# Redesigning a small binder for an anti-sigma factor antagonist, one substitution at a time

The chemical problem here is a mixed surface. The target, an anti-sigma factor antagonist from Geodermatophilaceae, offers a greasy patch of phenylalanine, leucine, proline and isoleucine, with arginines along one side and acidic residues along the other. A binder has to bury oil without wasting the charges around it. The partner is a 69-residue minibinder. Every structure, and every gain, loss or tie described below, is a computer's estimate; nothing has been measured.

Target sequence: MTASSLDCVQAEPVFTGVVPTPSALVTLAVAGSASHPQLTVTGEVDCSSAPEVRAVLDQLVDAAPTEVVVDLTCVTFLDSAGLSSLAAAHRRALAAGGRLRVLAATRAVIRPLQITGLWDLLDGQQVDTLAC

Starting binder, the first parent sequence: SARVDSFKLFTRIMLDAGAKNGYDLEEVVQDLLNNVYASIAFTDEDRKILKSYTEEYYRELIKKIRANN

A model of the two together, with the target as the first chain:
């Protein structure tokens, strides 16, 4: 067995967990693997809660993932602080060789993403909200 | 309030981005008032403040765009 055989892709740990947040406006849950994590955001993302979302995104991006899926389907409002946090995290992910992609369900979230150019930039996908 | 002031900033950013990216600004205003802000729990007073601010900012932005040709 050569050392090159030991360099084969290793199985990644898969985890699921709710991230504690000081703000009551948002609930954050992380699932998936280090290379393909998904962050699920529930509630309102505004200037008080966006830093908590950004901190989790930065942690996920620090592992140099191939793709971070940001699930906004249960987000009821996404303000400029939330938009900025997504844009900044995406730029960091690109610098590390990966990207962010977003899922959203409502016009209240999709339309601001479209107007700012982030919908196309983040490869936005509209999906149905099944449970919030 | 600080919450309403945050939404005023959001209004400015959406209308400025809409102008830059070639959106119909009247359509952007209607989306803000009828779709985006409608999904948020505001007091009647705060909703009135934000509506007035949004319409006034739109009018000032259109005036600036027309003045610049």
């Amino acid at each position: 067995m050569t050392a090159s055989s030991l360099d084969c892709v290793q199985a990644e740990p898969v985890f699921t967990g709710v991230v504690p947040t000081p703000s009551a406006l948002v609930t954050l849950a992380v699932a998936g693997s280090a290379s393909h994590p998904q962050l699920t955001v529930t509630g309102e993302v505004d200037c008080s809660s966006a830093p908590e979302v950004r901190a989790v995104l930065d942690q996920l991006v620090d592992a140099a993932p191939t793709e971070v899926v940001v699930d906004l389907t249960c987000v009821t409002f996404l303000d400029s602080a939330g938009l900025s946090s997504l844009a900044a995290a995406h730029r960091r992910a690109l610098a590390a060789g990966g990207r962010l992609r977003v899922l959203a369900a409502t016009r209240a979230v999709i339309r601001p993403l479209q107007i700012t150019g982030l919908w196309d930039l983040l490869d936005g996908q509209q999906v149905d909200t099944l449970a919030c | 309030s600080a919450r309403v002031d945050s939404f005023k900033l959001f209004t400015r950013i959406m209308l400025d981005a809409g102008a830059k990216n070639g959106y119909d600004l009247e359509e952007v205003v209607q989306d803000l008032l009828n779709n985006v802000y409608a999904s948020i729990a505001f007091t009647d007073e705060d909703r009135k403040i934000l509506k007035s601010y949004t319409e006034e900012y739109y009018r000032e932005l259109i005036k600036k765009i027309r003045a610049n040709n």

In the starting model, binder helix 1 lays Phe7 and Phe10 against target Phe77, while Met14 and Ala17 reach target Ile115, Pro112 and Thr116. Binder helix 2 points Glu27 and Asp31 at target Arg107 and Arg111. Tyr23 sits in the loop between these helices, and Ile40 in the loop after helix 2.

## Ile40→Met

Q: Thinking about Ile40→Met in the loop after helix 2. Worth it?

A: Not for binding; no change is predicted, so the parent sequence stays. Ile40 rests on target Phe77, and Met40 does the same. One oily side chain replaces another, which probably explains the tie, although Met14 loses its contact with target Thr116.

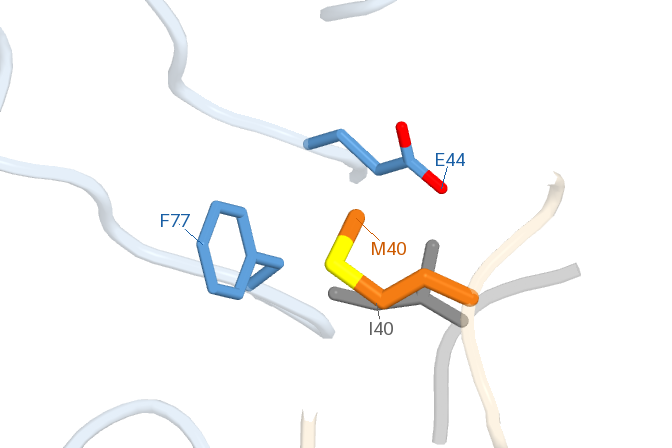
Close-up of Ile40→Met, with the old side chain in gray, the new one in orange, and target Glu44 and Phe77 in blue. Throughout, dashed lines are the polar contacts of just the one model drawn; some don't hold up in repeat predictions, and the text doesn't count them.

## Tyr23→Ala

Q: What's the likely effect of Tyr23→Ala, in the loop between the helices?

A: Likely a loss in predicted binding, and the parent sequence stays. Tyr23 hydrogen-bonds to the backbone of target Gln114 and rests on Ile115. The model finds no dependable placement for the variant, so its contacts can't be read. Alanine's small side chain has no polar group to replace that hydrogen bond, a plausible reason for the drop.

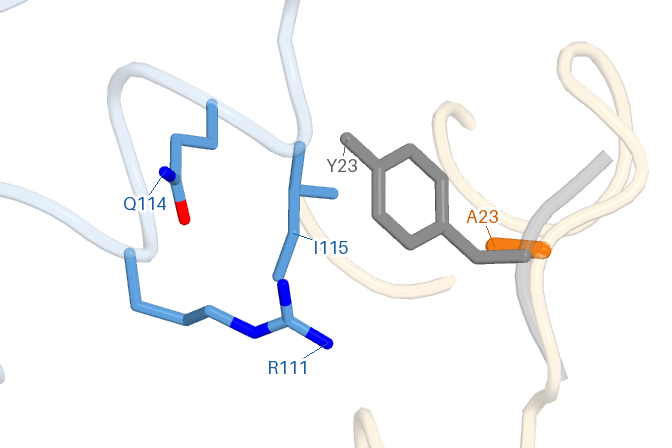
Close-up of Tyr23→Ala, the variant laid onto the earlier design's pose, with target Arg111, Gln114 and Ile115.

## Phe10→Tyr

Q: If you have time, could you check whether Phe10→Tyr, in the middle of helix 1, gives the target a stronger partner than the parent sequence?

A: No, a weaker one is predicted, and the substitution is dropped. Phe10 touches target Phe77, Asp79, Ser80 and Pro112. With tyrosine, the model no longer settles on a trustworthy pose. The likeliest culprit is the added hydroxyl, which brings polarity to a largely greasy spot.

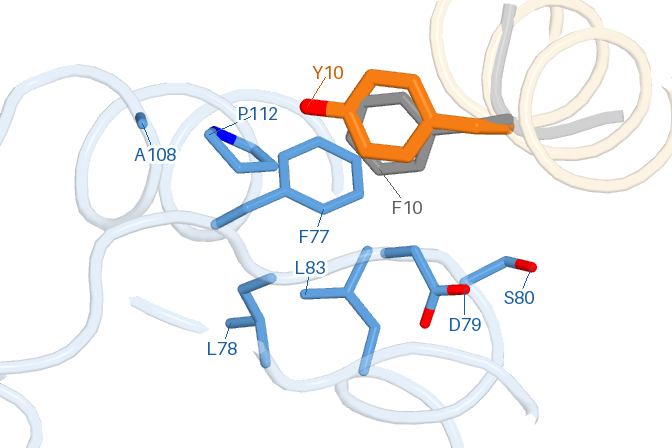
Close-up of Phe10→Tyr, with target Phe77, Leu78, Asp79, Ser80, Leu83, Ala108 and Pro112.

## Glu27→Asp

Q: What would you expect if Glu27→Asp, on helix 2, were applied to the binder and then tested against the target?

A: Expect roughly unchanged binding, by the model's estimate; the parent sequence stays. Glu27 forms a salt bridge with target Arg111. Aspartate keeps the charge on a shorter side chain and holds no steady contact with the target. The tie suggests that this bridge adds little here.

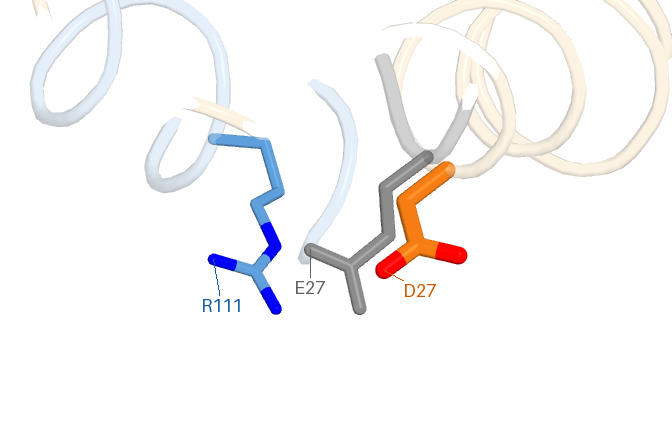
Close-up of Glu27→Asp, with target Arg111.

## Ile40→Leu

Q: Consider Ile40→Leu. Does it raise, lower, or preserve binding to the target?

A: It preserves predicted binding, and the parent sequence is kept. Leu40 rests on target Phe77 just as Ile40 does. The two side chains match in size and oiliness, so a tie is unsurprising.

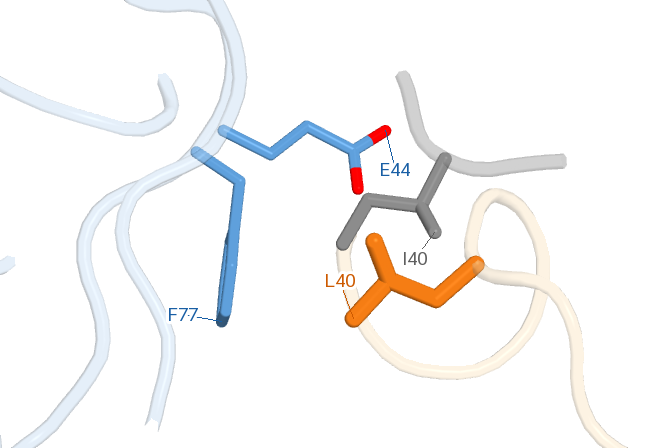
Close-up of Ile40→Leu, with target Glu44 and Phe77.

## Phe7→Ile

Q: I'm deciding whether to order the Phe7→Ile variant, changed near the start of helix 1. Does it bind the target better or worse than the parent sequence?

A: Neither; it is predicted to be about the same, and the parent sequence stays. Ile7 still covers target Phe77. Elsewhere Phe10 loses Phe77, Met14 loses Thr116 and Val28 loses Ile115, yet the estimate holds. Perhaps a greasy side chain at position 7 is enough, aromatic or not.

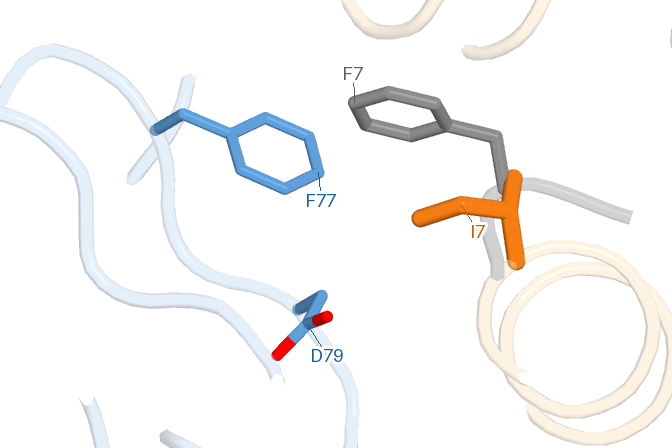
Close-up of Phe7→Ile, with target Phe77 and Asp79.

## Tyr23→Glu

Q: Thinking about Tyr23→Glu, back in the loop between the helices. Worth it?

A: Probably, yes. A large gain in binding is predicted, and Glu23 joins the parent sequence. The hydrogen bond to the Gln114 backbone goes, but Glu23 forms a salt bridge with target Arg111 and still rests on Ile115. Val36 also picks up target Ala108. A negative charge meeting an arginine is the likely source of the gain, and alanine could not supply it.

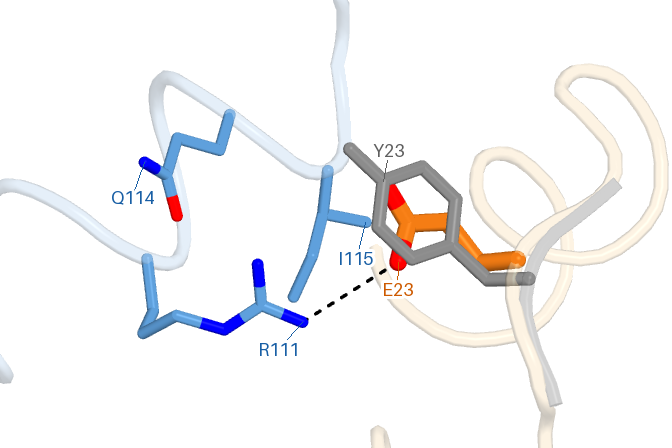
Close-up of Tyr23→Glu, with target Arg111, Gln114 and Ile115.

## Ile40→Lys

Q: What's the likely effect of Ile40→Lys on the parent sequence that now carries Glu23?

A: Likely a gain in binding, and a large one by prediction; Lys40 is carried forward too. The lysine gives up target Phe77 and only grazes Glu44, while the whole pose shifts. Ser6 gains Cys47 and a hydrogen bond to Asp79, and Leu9 gains Ser80. In exchange, Met14 and Ala17 lose Thr116, and Val28 loses Ile115. A positive charge near acidic Glu44 may help, but these contacts don't fully explain so large an effect.

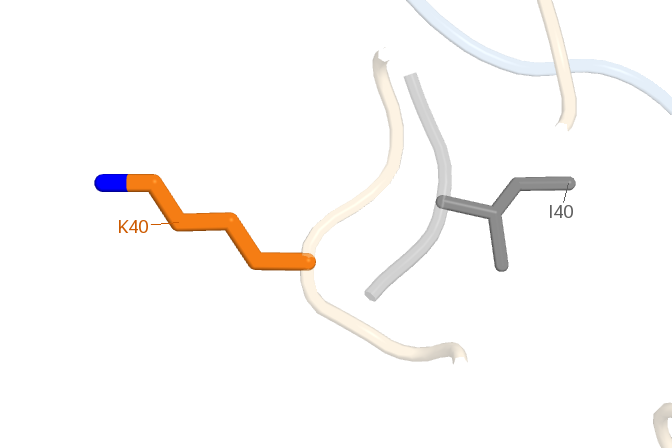
Close-up of Ile40→Lys, the old binder laid onto the new pose; no target residue is close enough to be drawn.

## Ala41→Asn

Q: If you have time, could you check whether Ala41→Asn, next door to Lys40, gives the target a stronger partner than the parent sequence?

A: No, an equivalent one is predicted, so Ala41 stays. Alanine makes only slight contact with target Glu44, whereas Asn41 hydrogen-bonds to it and touches target Leu25. The new contacts bring no predicted benefit, and the model doesn't show why.

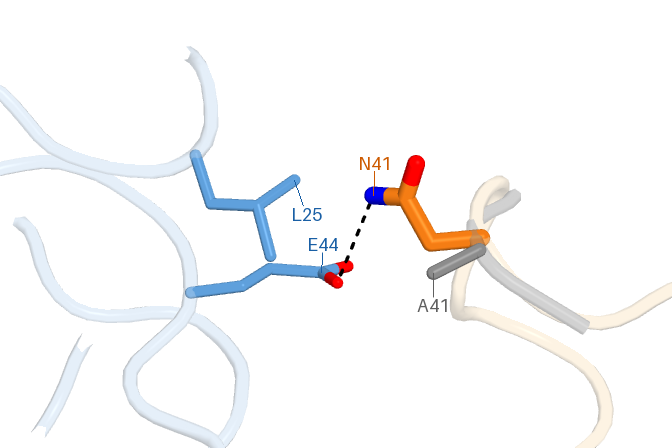
Close-up of Ala41→Asn, with target Leu25 and Glu44.

## Glu27→Asp, on the updated parent

Q: What would you expect if Glu27→Asp were applied again, now that Glu23 and Lys40 are in place?

A: Expect roughly unchanged binding, again as a prediction; Glu27 stays. In the shifted pose Glu27 bridges to target Arg107 instead of Arg111. The shorter aspartate again holds no steady contact, and again the loss seems to cost little.

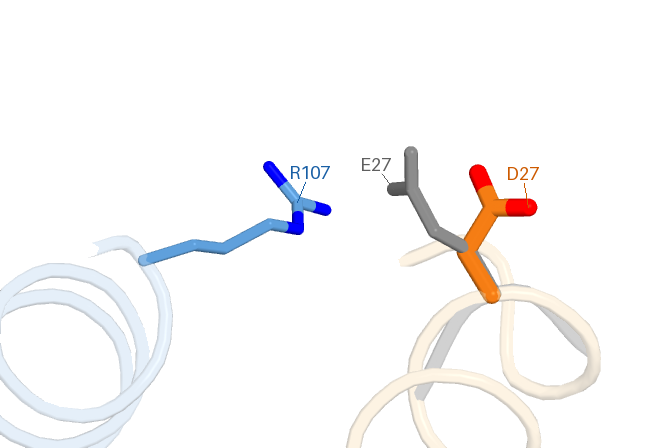
Close-up of Glu27→Asp on the updated parent sequence, with target Arg107.

## Ser39→Gly

Q: Consider Ser39→Gly, in the loop beside Lys40. Does it raise, lower, or preserve binding to the target?

A: It preserves binding, as far as the model can tell, and Ser39 is retained. Serine hydrogen-bonds to target Glu44 and touches Phe77; glycine, with no side chain to offer, is left with only fleeting contact with both. Lys40 now rests on Glu44, which may make up the difference.

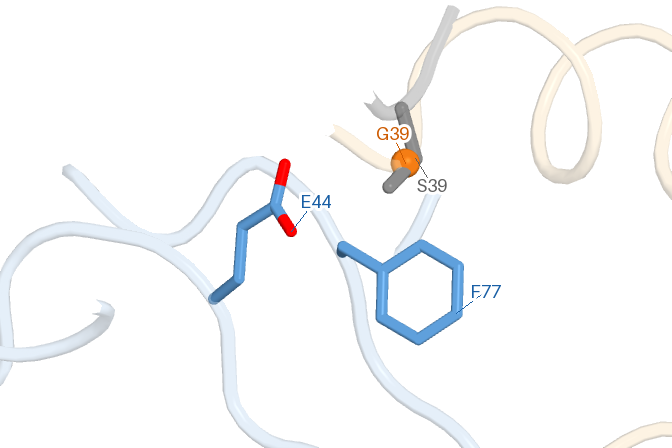
Close-up of Ser39→Gly, with target Glu44 and Phe77.

## Glu27→Leu

Q: I'm deciding whether to order the Glu27→Leu variant. Does it bind the target better or worse than the parent sequence?

A: Neither; it's predicted to be about the same, and Glu27 remains. Leucine removes the charge, and with it the salt bridge to target Arg107, leaving only a faint touch. Like the two aspartate variants, this suggests that position 27 tolerates change.

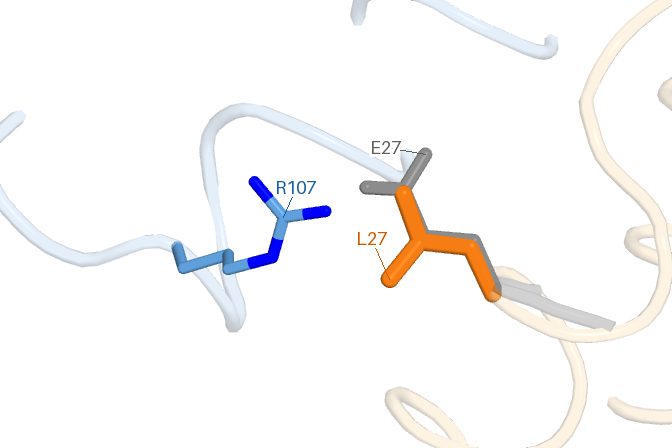
Close-up of Glu27→Leu, with target Arg107.

## Asp31→Trp

Q: Thinking about Asp31→Trp, one turn further along helix 2. Worth it?

A: Probably not; binding is predicted to fall sharply, and Asp31 stays. Asp31 forms a salt bridge with target Arg107. Trp31 touches more of the target, namely Arg107, Arg111, Pro112 and Ile115, but it loses that bridge. On helix 1, Ser6 loses Cys47, Leu9 loses Ser80 and Phe10 loses Leu83. Swapping a small negative residue for a bulky neutral one beside arginines is the likely fault.

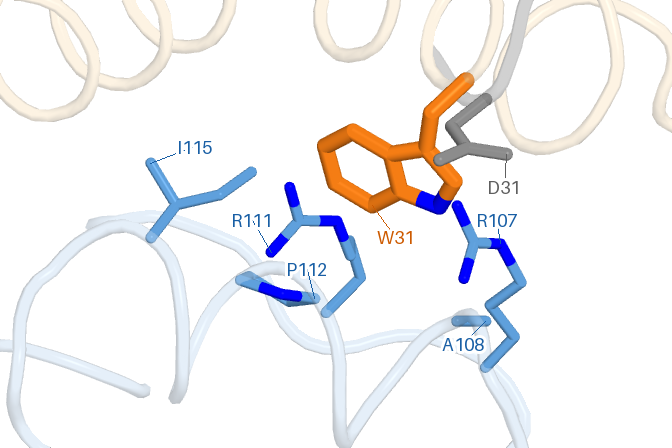
Close-up of Asp31→Trp, with target Arg107, Ala108, Arg111, Pro112 and Ile115.

## Phe7→Ser

Q: What's the likely effect of Phe7→Ser, near the start of helix 1?

A: Likely a loss in binding, and a large one by prediction; Phe7 is kept. Serine holds no steady contact with the target, so Phe7's cover over target Phe77 is gone. Ser6 also loses Cys47, Leu9 loses Ser80 and Ser39 loses Phe77. A small polar side chain probably can't replace the lost greasy contact.

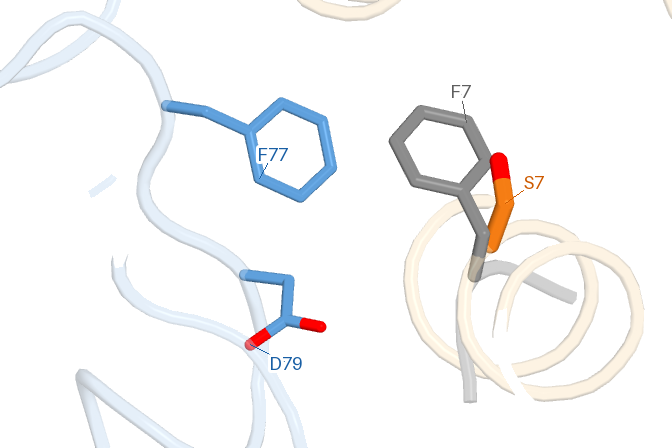
Close-up of Phe7→Ser, with target Phe77 and Asp79.

## Phe7→Met

Q: If you have time, could you check whether Phe7→Met gives the target a stronger partner than the parent sequence?

A: No, an equivalent one is predicted, and Phe7 stays. Met7 still rests on target Phe77, and Phe10 gains Leu78. As with isoleucine, an oily side chain appears to be enough.

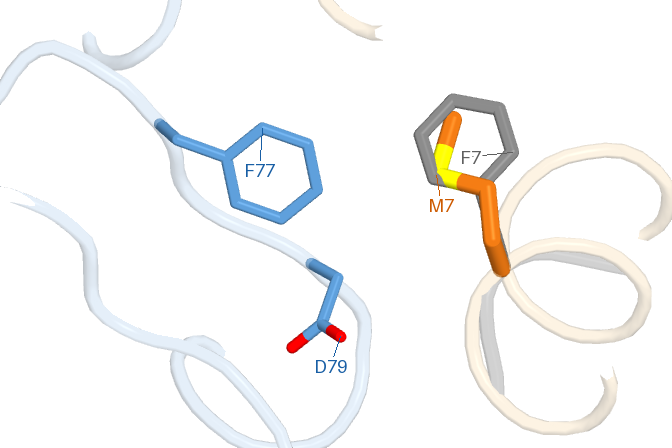
Close-up of Phe7→Met, with target Phe77 and Asp79.

## Ser6→Tyr

Q: What would you expect if Ser6→Tyr, beside Phe7 on helix 1, were applied to the binder and then tested against the target?

A: Expect roughly unchanged binding, on the model's estimate; Ser6 remains. Tyr6 loses the side chain's hydrogen bonds to target Asp79 and Ser80. It keeps the contact with Cys47 and the hydrogen bond from its own backbone to Ser80, and it adds Ala81. The new contact may offset the lost ones.

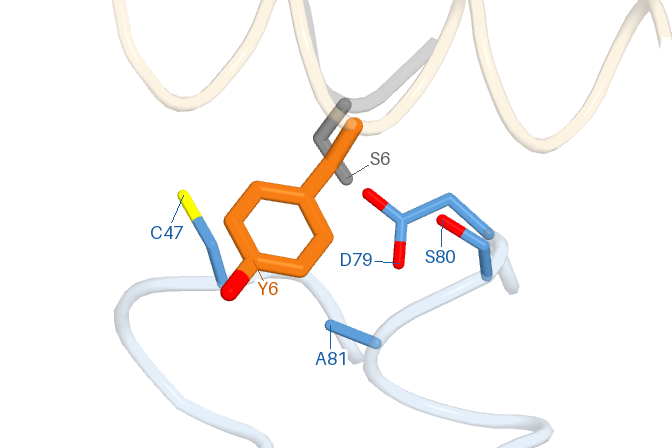
Close-up of Ser6→Tyr, with target Cys47, Asp79, Ser80 and Ala81.

## The design that remains

Q: Which design comes out on top?

A: The parent sequence carrying Tyr23→Glu + Ile40→Lys. It is predicted to bind far better than the starting binder, through an interface the model places with confidence.

Final binder: SARVDSFKLFTRIMLDAGAKNGEDLEEVVQDLLNNVYASKAFTDEDRKILKSYTEEYYRELIKKIRANN

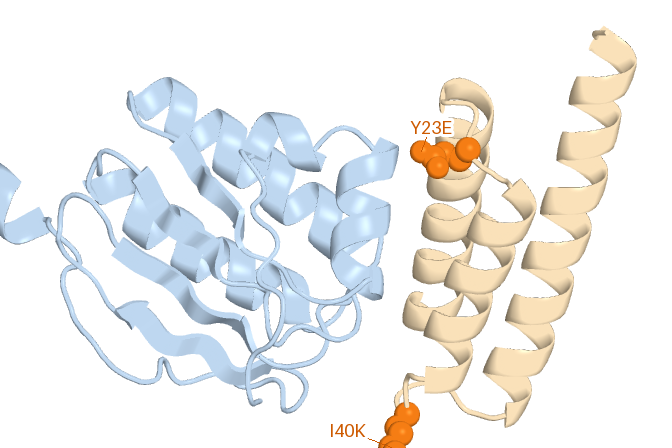
The whole final complex, with the target in pale blue, the binder in pale orange, and the side chains that differ from the start as orange spheres.

## What this target wants from a binder

Q: What do the predictions favor at this site?

A: They favor greasy side chains on helix 1 facing target Phe77 and its neighbors. Position 7 accepts phenylalanine, isoleucine or methionine, but not serine. Position 10 favors phenylalanine over tyrosine, the only alternative tried.

Facing the arginines, they favor negative charge in the right places. Glutamate at 23 pairs with Arg111 and does far better than tyrosine, while alanine does worse than tyrosine. Aspartate at 31 pairs with Arg107, and tryptophan there is best avoided. Not every bridge counts equally, since Glu27 can become aspartate or leucine at little predicted cost.

Near Glu44, lysine at 40 is strongly favored over isoleucine, while methionine and leucine merely match isoleucine. The reason stays uncertain because the pose moves as well. Positions 6, 39 and 41 each tolerated the one substitution tried, so they look like places to adjust other properties.

The broader lesson is to judge a contact by what its loss is predicted to cost, and not by its presence alone.